Scientist: Which surface of the target does this minibinder cover? The target is a cysteine hydrolase from unclassified Chloroflexota.

The target sequence is: MPTSRSGRPSTGPERRGRRRRSSPVQAPDLPPPVPVTLDPKTTALLVLDISDTTAKQQPTLESVPAVKRLIDKARAAGAKVVFALGRAAEQKIYPELEPKPDDPVVRSSADKFFNTDLDRHVQGMTHAIVVGTAANGAVLYTAFAANARGLTVVVAEDGISSRDPFATYLARYQVLGQPGFPNQQNVPLQPKAVTLSRSDLISFGSSGGSAPSSGGFAPQPPA

The starting binder, with 87 residues, is: MEEFTIMYKGKEKEFTKIGENAFAIKSRFTEDGTPVESEMTIEEDDETITFTNRMIEGDVLSSSTMEFDEDGEFLSFDFSSAELSEE

Predicted complex (target, then binder):
Amino acid sequence: MPTSRSGRPSTGPERRGRRRRSSPVQAPDLPPPVPVTLDPKTTALLVLDISDTTAKQQPTLESVPAVKRLIDKARAAGAKVVFALGRAAEQKIYPELEPKPDDPVVRSSADKFFNTDLDRHVQGMTHAIVVGTAANGAVLYTAFAANARGLTVVVAEDGISSRDPFATYLARYQVLGQPGFPNQQNVPLQPKAVTLSRSDLISFGSSGGSAPSSGGFAPQPPA
Amino acid sequence: MEEFTIMYKGKEKEFTKIGENAFAIKSRFTEDGTPVESEMTIEEDDETITFTNRMIEGDVLSSSTMEFDEDGEFLSFDFSSAELSEE
């Protein structure tokens, strides 16, 4: 009596209704920061929302040396420095940044161009350096507003911060994706786009007329 | 509840489900007496991944949205700032 064996257990996978998200997904690497040289006569340094209160955030406090380095470079080269704060009148620029009494200060929410004199302070500029906090707030939105005004923007990635380092990563990724003027390959000074740099990779060209040459009593190298 | 996780510098960043195909990280805090709400959202459909960043600082909303294809290539970006009306 022949009998055929046909019973096989089903092991077919159950089809899910949509592809399950792979977890964890690797965050894309960002391009490395690049060196840039900027003309101090047409570049403004925008220092955003580093105050007594935001400097209590550890990532913001850690960015202060880089921000101060850029402020010092800008002052030495004669580039304009503009500070921004939130709208609350009692907010003060973090004193370790050493603001001067005649430095311009604007007060707004995230987009520091919104309802402020920042347009006047950058009039005639071609470039802006943007640093401060939050990376996913004032930095992001002010950089985009500057690009929309035709400025080529440099973000010093060691000079930006937020409460959440992932939000800072995302903001660095987002600034390179500005619509109409993307720069995902981080080409230095792509016009009307954002370049990611660092405080130690940003240089100013010599200012005209008043900068001393290498003359004077330059010490001889030690023997 | 299903989670969505991104690995960043060897650490997992976990998003919480907020909709059928949407996940977010939210935070709330007060800065100098101003309430701040922050939200980073990722949405995925069959062809695109959308990252949205929203920040409400007092009565001002700032938002940005980036779209990528399934291979991670950039498709589009928008941003805006606006005063919120009282509702």
């Amino acid at each position: 009596m022949p009998t055929s064996r046909s019973g096989r257990p089903s092991t077919g996978p159950e089809r899910r209704g949509r592809r399950r998200r792979s977890s964890p997904v690797q965050a894309p690497d960002l391009p490395p920061p690049v060196p840039v040289t900027l003309d101090p006569k047409t570049t403004a340094l925008l220092v955003l929302d580093i105050s007594d209160t935001t400097a209590k955030q550890q990532p913001t406090l850690e960015s202060v040396p880089a921000v101060k380095r850029l402020i010092d470079k800008a002052r030495a080269a004669g580039a304009k420095v503009v500070f921004a704060l939130g709208r609350a009148a009692e907010q003060k620029i973090y004193p370790e940044l050493e603001p001067k009494p005649d430095d311009p200060v604007v007060r707004s929410s995230a987009d520091k161009f919104f309802n402020t004199d920042l347009d006047r302070h950058v009039q005639g500029m071609t470039h802006a350096i943007v640093v401060g906090t939050a990376a996913n707030g004032a930095v992001l939105y002010t950089a985009f507003a500057a690009n929309a005004r035709g400025l080529t923007v440099v973000v010093a990635e060691d000079g930006i911060s937020s409460r959440d380092p992932f939000a800072t990563y995302l903001a660095r990724y987002q600034v390179l994706g500005q619509p109409g003027f993307p720069n995902q390959q981080n080409v230095p000074l792509q016009p009307k786009a954002v370049t990611l740099s660092r405080s130690d990779l940003i240089s100013f060209g010599s200012s005209g007329g008043s900068a001393p040459s290498s003359g004077g009593f330059a010490p001889q190298p030690p023997a | 509840m299903e989670e969505f996780t991104i690995m960043y510098k060897g650490k997992e960043k976990e998003f919480t489900k907020i909709g059928e195909n949407a996940f977010a990280i939210k935070s709330r805090f007060t800065e100098d007496g101003t309430p701040v709400e922050s939200e980073m959202t990722i949405e995925e459909d069959d062809e695109t991944i959308t990252f949205t960043n929203r920040m409400i600082e007092g009565d001002v909303l700032s938002s940005s949205t980036m779209e990528f294809d399934e291979d991670g290539e950039f498709l589009s970006f928008d941003f805006s700032s606006a005063e919120l009306s009282e509702e």

Colleague: It covers the target helices bearing Y141, F144, F166 and L170, along with nearby loops, and its first strand pairs with the backbone of target V25 and A27. All structures and outcomes here are computed predictions, untested by experiment.

Scientist: What does the edit F29->Y do in the binder's fourth strand?

Colleague: Predicted binding is improved, and this becomes the current lead. Either ring rests against target R163, so that contact alone does not explain the gain. Elsewhere, binder E44 gains a salt bridge to target R19, and binder S64 trades target Y141 for F144.

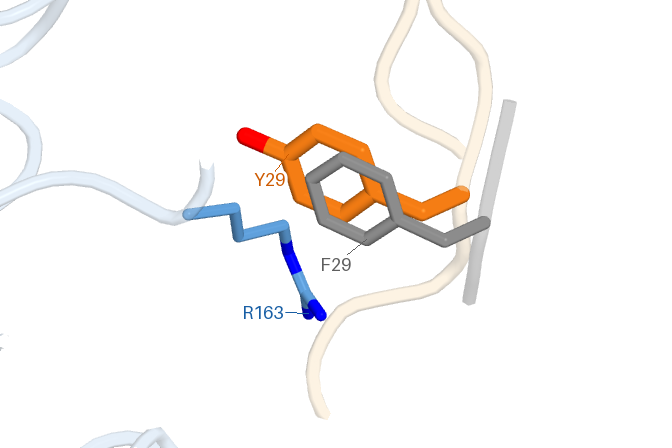
F29->Y beside target R163, with the old side chain gray, the new one orange and target residues blue. In every panel, a dashed line is a polar contact in that particular model; the text counts only contacts that most of the models share.

Scientist: How about I6->R, in the first strand?

Colleague: That is a predicted loss, so isoleucine stays. It lies against target A27 and F166, whereas arginine finds no stable partner. The binder shifts, making some new contacts but losing the backbone hydrogen bond between its T5 and target V25. A charged side chain probably suits this nonpolar patch poorly.

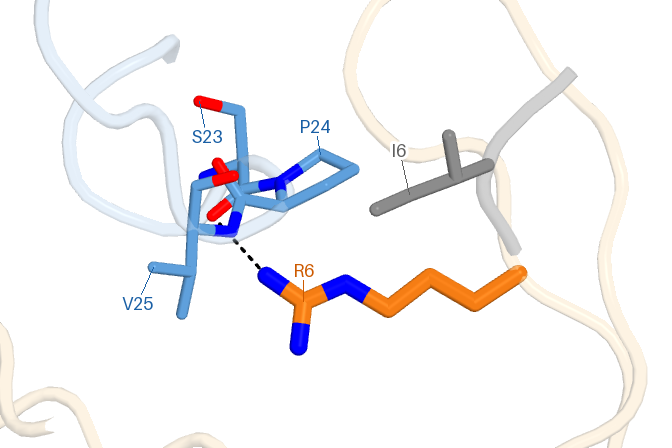
I6->R near target S23, P24 and V25, with the old binder overlaid on the new pose.

Scientist: And E31->P, in the fourth strand?

Colleague: Predicted binding is much weaker, and the edit is dropped. Glutamate touches target T54, hydrogen-bonds to Q57 and forms a salt bridge with R163. Proline cannot supply those polar interactions and may distort the strand, though the variant cannot be placed reliably enough to tell.

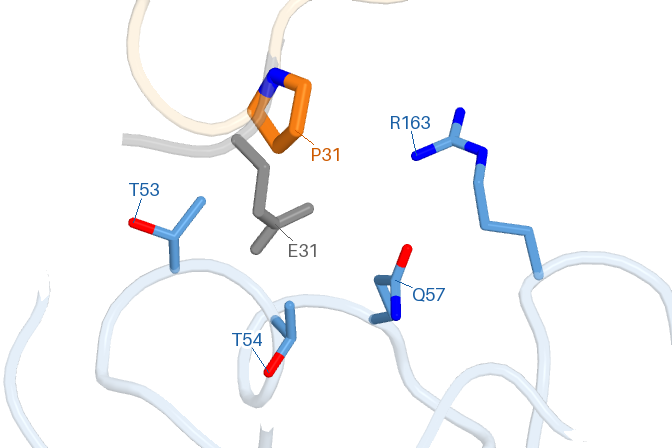
E31->P with target T53, T54, Q57 and R163.

Scientist: What happens with E3->D/N21->F, both in binder loops?

Colleague: The pair brings a large predicted loss and is discarded. Beforehand, binder E3 only grazes target R21, and binder N21 has no lasting contact. Afterward, the binding arrangement is uncertain. These contacts do not explain the loss, and neither edit can be singled out.

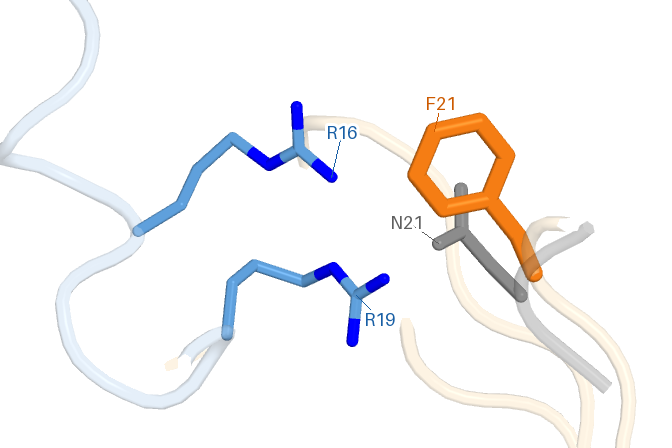
N21->F near target R16 and R19, with the variant overlaid on the earlier design's pose.

Scientist: What about another loop edit, D59->Y?

Colleague: It is expected to hurt badly, so aspartate remains. Its negative charge pairs with target R87, a salt bridge that neutral tyrosine cannot make. That is a plausible cause, but there is no dependable model of the variant complex.

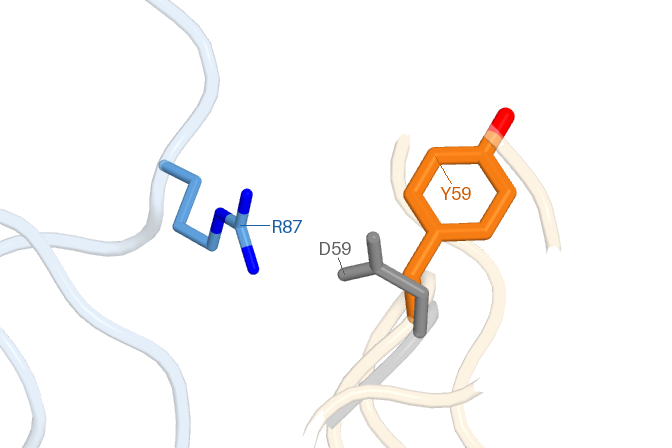
D59->Y beside target R87.

Scientist: How does Y8->D/F51->V fare, in the first and sixth strands?

Colleague: Predicted binding is sharply reduced, and neither edit is kept. Binder Y8 nestles against target A27, F166 and Y169, while binder F51 meets target Q174. Removing both rings probably costs packing, and aspartate brings charge to a largely nonpolar patch. The variant's placement is doubtful, however, and the two effects cannot be separated.

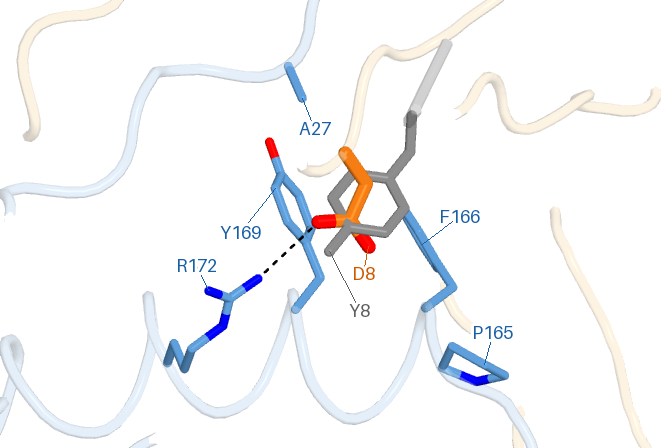
Y8->D among target A27, P165, F166, Y169 and R172.

Scientist: And Y8->W on its own?

Colleague: This step gives a predicted gain and is carried forward. Tryptophan keeps tyrosine's partners and also reaches target P165, suggesting that its broader ring system covers the patch more fully. Nearby, the backbones of binder T5 and M7 gain hydrogen bonds to target S23 and Q26, respectively, although the salt bridge to target R19 disappears.

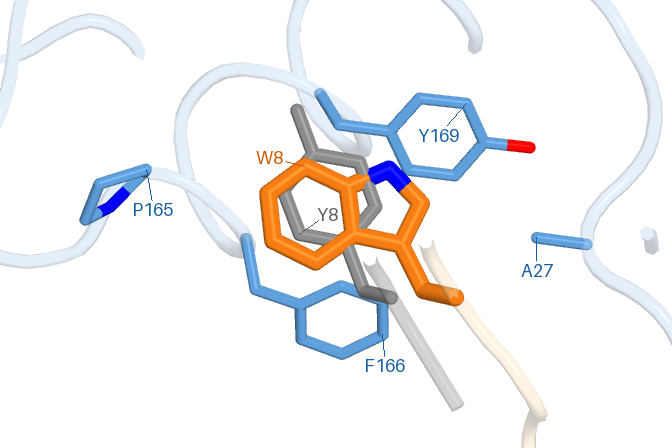
Y8->W with target A27, P165, F166 and Y169.

Scientist: What comes of I25->L/M55->F, in the fourth and sixth strands?

Colleague: Predicted binding is stronger, and both edits join the current lead. Binder position 25 touches target F166 either way. At position 55, methionine meets only target G137, while phenylalanine also reaches A110, N136 and Y141. Binder F77 picks up target Q178 too. The new ring's wider packing may account for the gain, but neither edit is assessed alone.

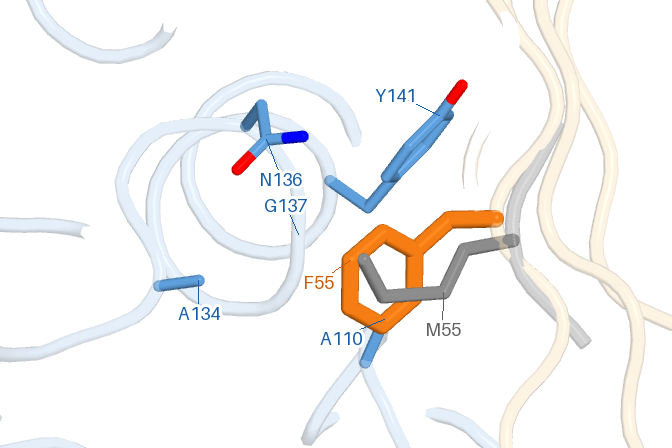
M55->F among target A110, A134, N136, G137 and Y141.

Scientist: What does S62->T do in the seventh strand?

Colleague: It is far inferior by the score, so serine stays. Both residues touch target Y141, but binder F55 loses target N136, and binder F79 loses target A148 while gaining Y141. Threonine branches right beside the backbone and may disturb neighboring packing, though these modest shifts hardly explain so large a loss.

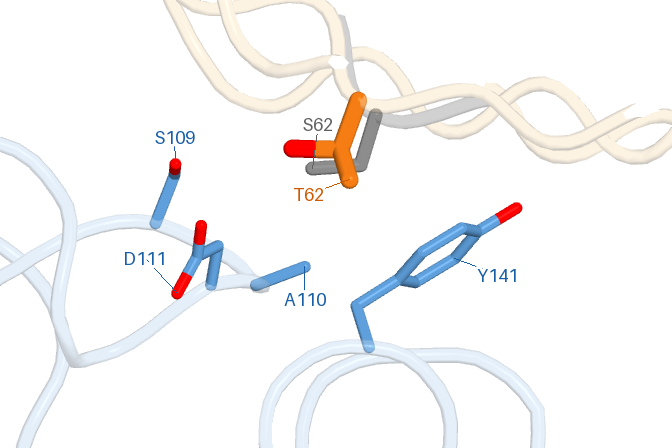
S62->T with target S109, A110, D111 and Y141.

Scientist: And F79->L, in the eighth strand?

Colleague: Predicted binding is reduced, and the current lead stands. Phenylalanine lies along a target helix, across F144, A145 and A148. Leucine holds the first two and adds Y141, but misses A148. Although both are hydrophobic, the longer, flatter aromatic side chain seems to fit this surface better.

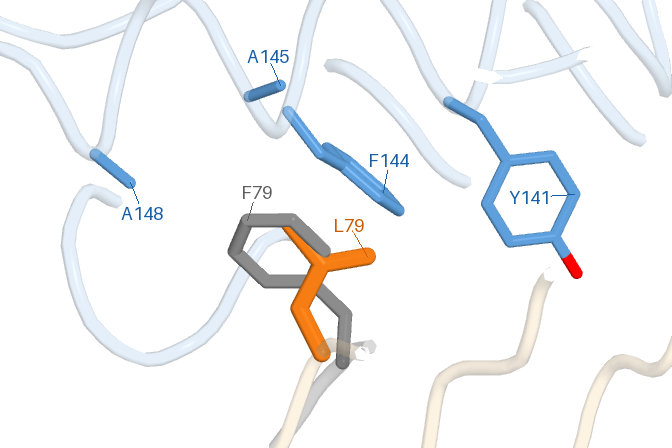
F79->L beside target Y141, F144, A145 and A148.

Scientist: How about S63->V, in the seventh strand?

Colleague: Predicted binding is essentially unchanged, and the edit is not adopted. Either residue merely brushes target Y141, which may be why the swap matters little. Neighboring binder S64 gains packing and a backbone hydrogen bond with Y141, without a clear benefit.

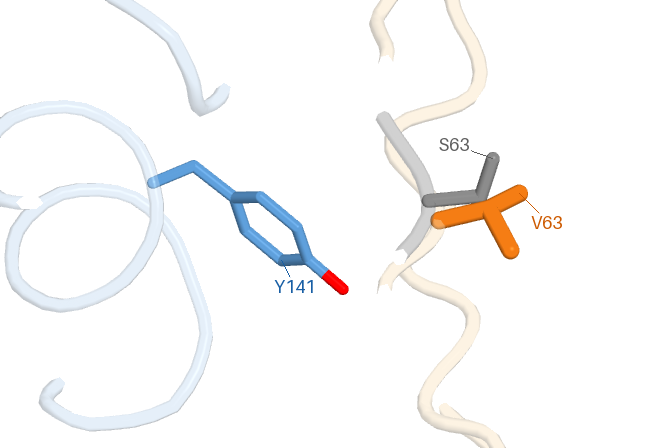
S63->V near target Y141.

Scientist: What is the outcome of F79->I?

Colleague: A large predicted loss, so phenylalanine is retained. Of the ring's target partners, isoleucine keeps only F144, and binder S81 loses its hydrogen bond and packing with target D111. Isoleucine covers less of the helix than leucine does, which could explain why it fares worse still.

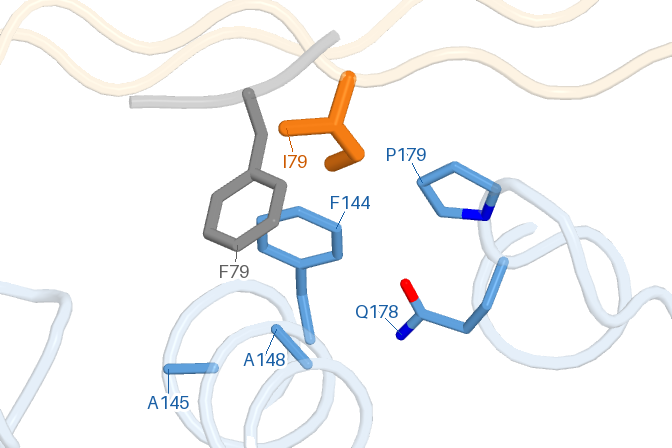
F79->I with target F144, A145, A148, Q178 and P179.

Scientist: And S62->H?

Colleague: It is about level by the score, so serine remains. Histidine keeps target Y141, adds contacts with S109, A110 and D111, and hydrogen-bonds to S109 and the A110 backbone. Binder S81 meanwhile loses its packing against D111. The cost of burying polar groups may offset the new bonds. Since histidine is tolerated, threonine's problem is more likely shape than size.

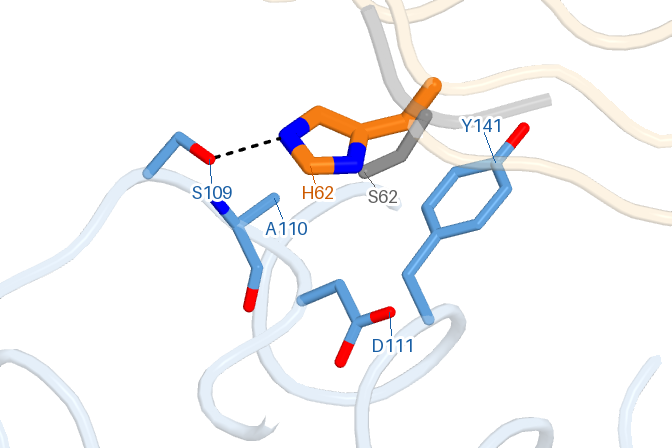
S62->H among target S109, A110, D111 and Y141.

Scientist: What happens with M40->F, in the fifth strand?

Colleague: It is expected to help, and it enters the current lead. Methionine contacts target L170, while phenylalanine spans both L170 and Q174, about a helical turn apart. The rigid ring plausibly fills that space better. Other additions may contribute: binder F51 meets target Y173, binder D46 forms a salt bridge with target R18, and the backbone of binder S62 hydrogen-bonds to target Y141.

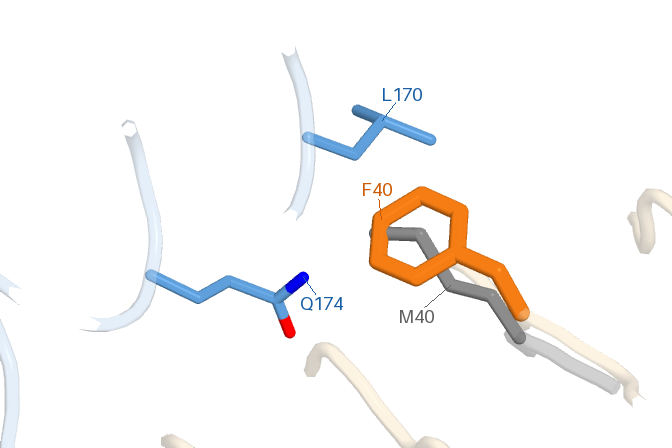
M40->F beside target L170 and Q174.

Scientist: And M1->P, at the binder's amino terminus?

Colleague: There is no clear change in predicted binding, so methionine is kept. It leans on target R21, whereas proline just skims target S22. The salt bridges from binder E44 and D46 to target R21 and R18 also vanish, suggesting that these peripheral pairings contribute little.

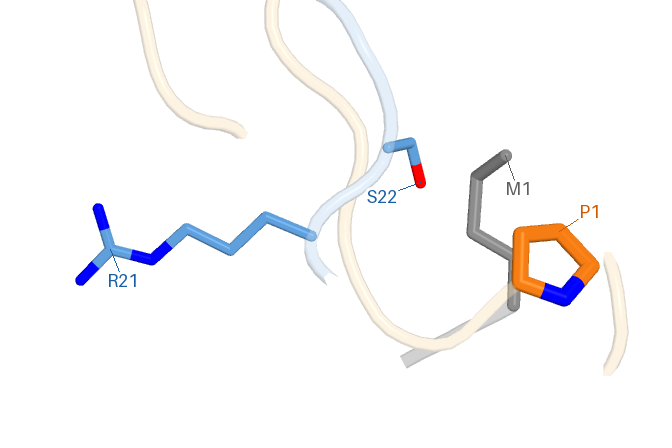
M1->P near target R21 and S22.

Scientist: Which design comes out best overall?

Colleague: The one carrying Y8->W/I25->L/F29->Y/M40->F/M55->F. Its predicted binding is much stronger than the starting design's, and its interface is modelled with confidence.

Its sequence is: MEEFTIMWKGKEKEFTKIGENAFALKSRYTEDGTPVESEFTIEEDDETITFTNRFIEGDVLSSSTMEFDEDGEFLSFDFSSAELSEE

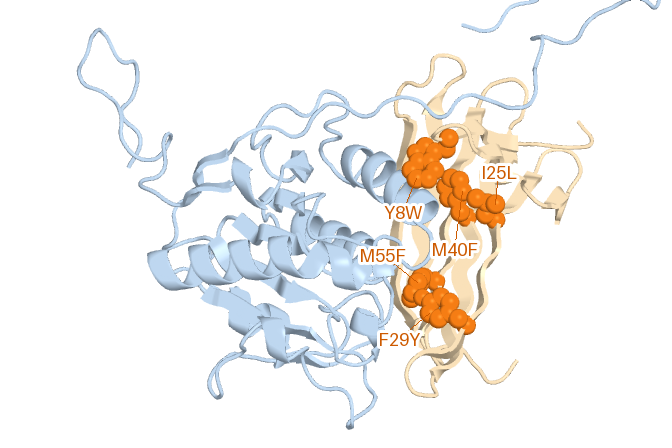
The whole final complex, with the target pale blue, the binder pale orange and side chains that differ from the start as orange spheres.

Scientist: So what does this target want from a binder?

Colleague: The predictions favor broad aromatic side chains against its helices and adjoining loops. That means binder W8 on the target patch around F166, binder F40 across target L170 and Q174, and binder F79 along target F144, A145 and A148. Binder F55 near target Y141 is favored too, with the caveat that it arrives together with L25, and tyrosine is preferred to phenylalanine at binder position 29.

Around those rings, the predictions favor a nonpolar binder I6 beside the backbone pairing, and acidic binder E31 and D59 facing target R163 and R87. They argue against arginine at binder position 6, proline at 31, tyrosine at 59, branched aliphatic residues at 79 and threonine at 62, where serine or histidine fits. Extra hydrogen bonds alone bring no assured predicted gain, so the pattern to follow is fuller aromatic packing with the backbone pairing and those two acidic contacts intact.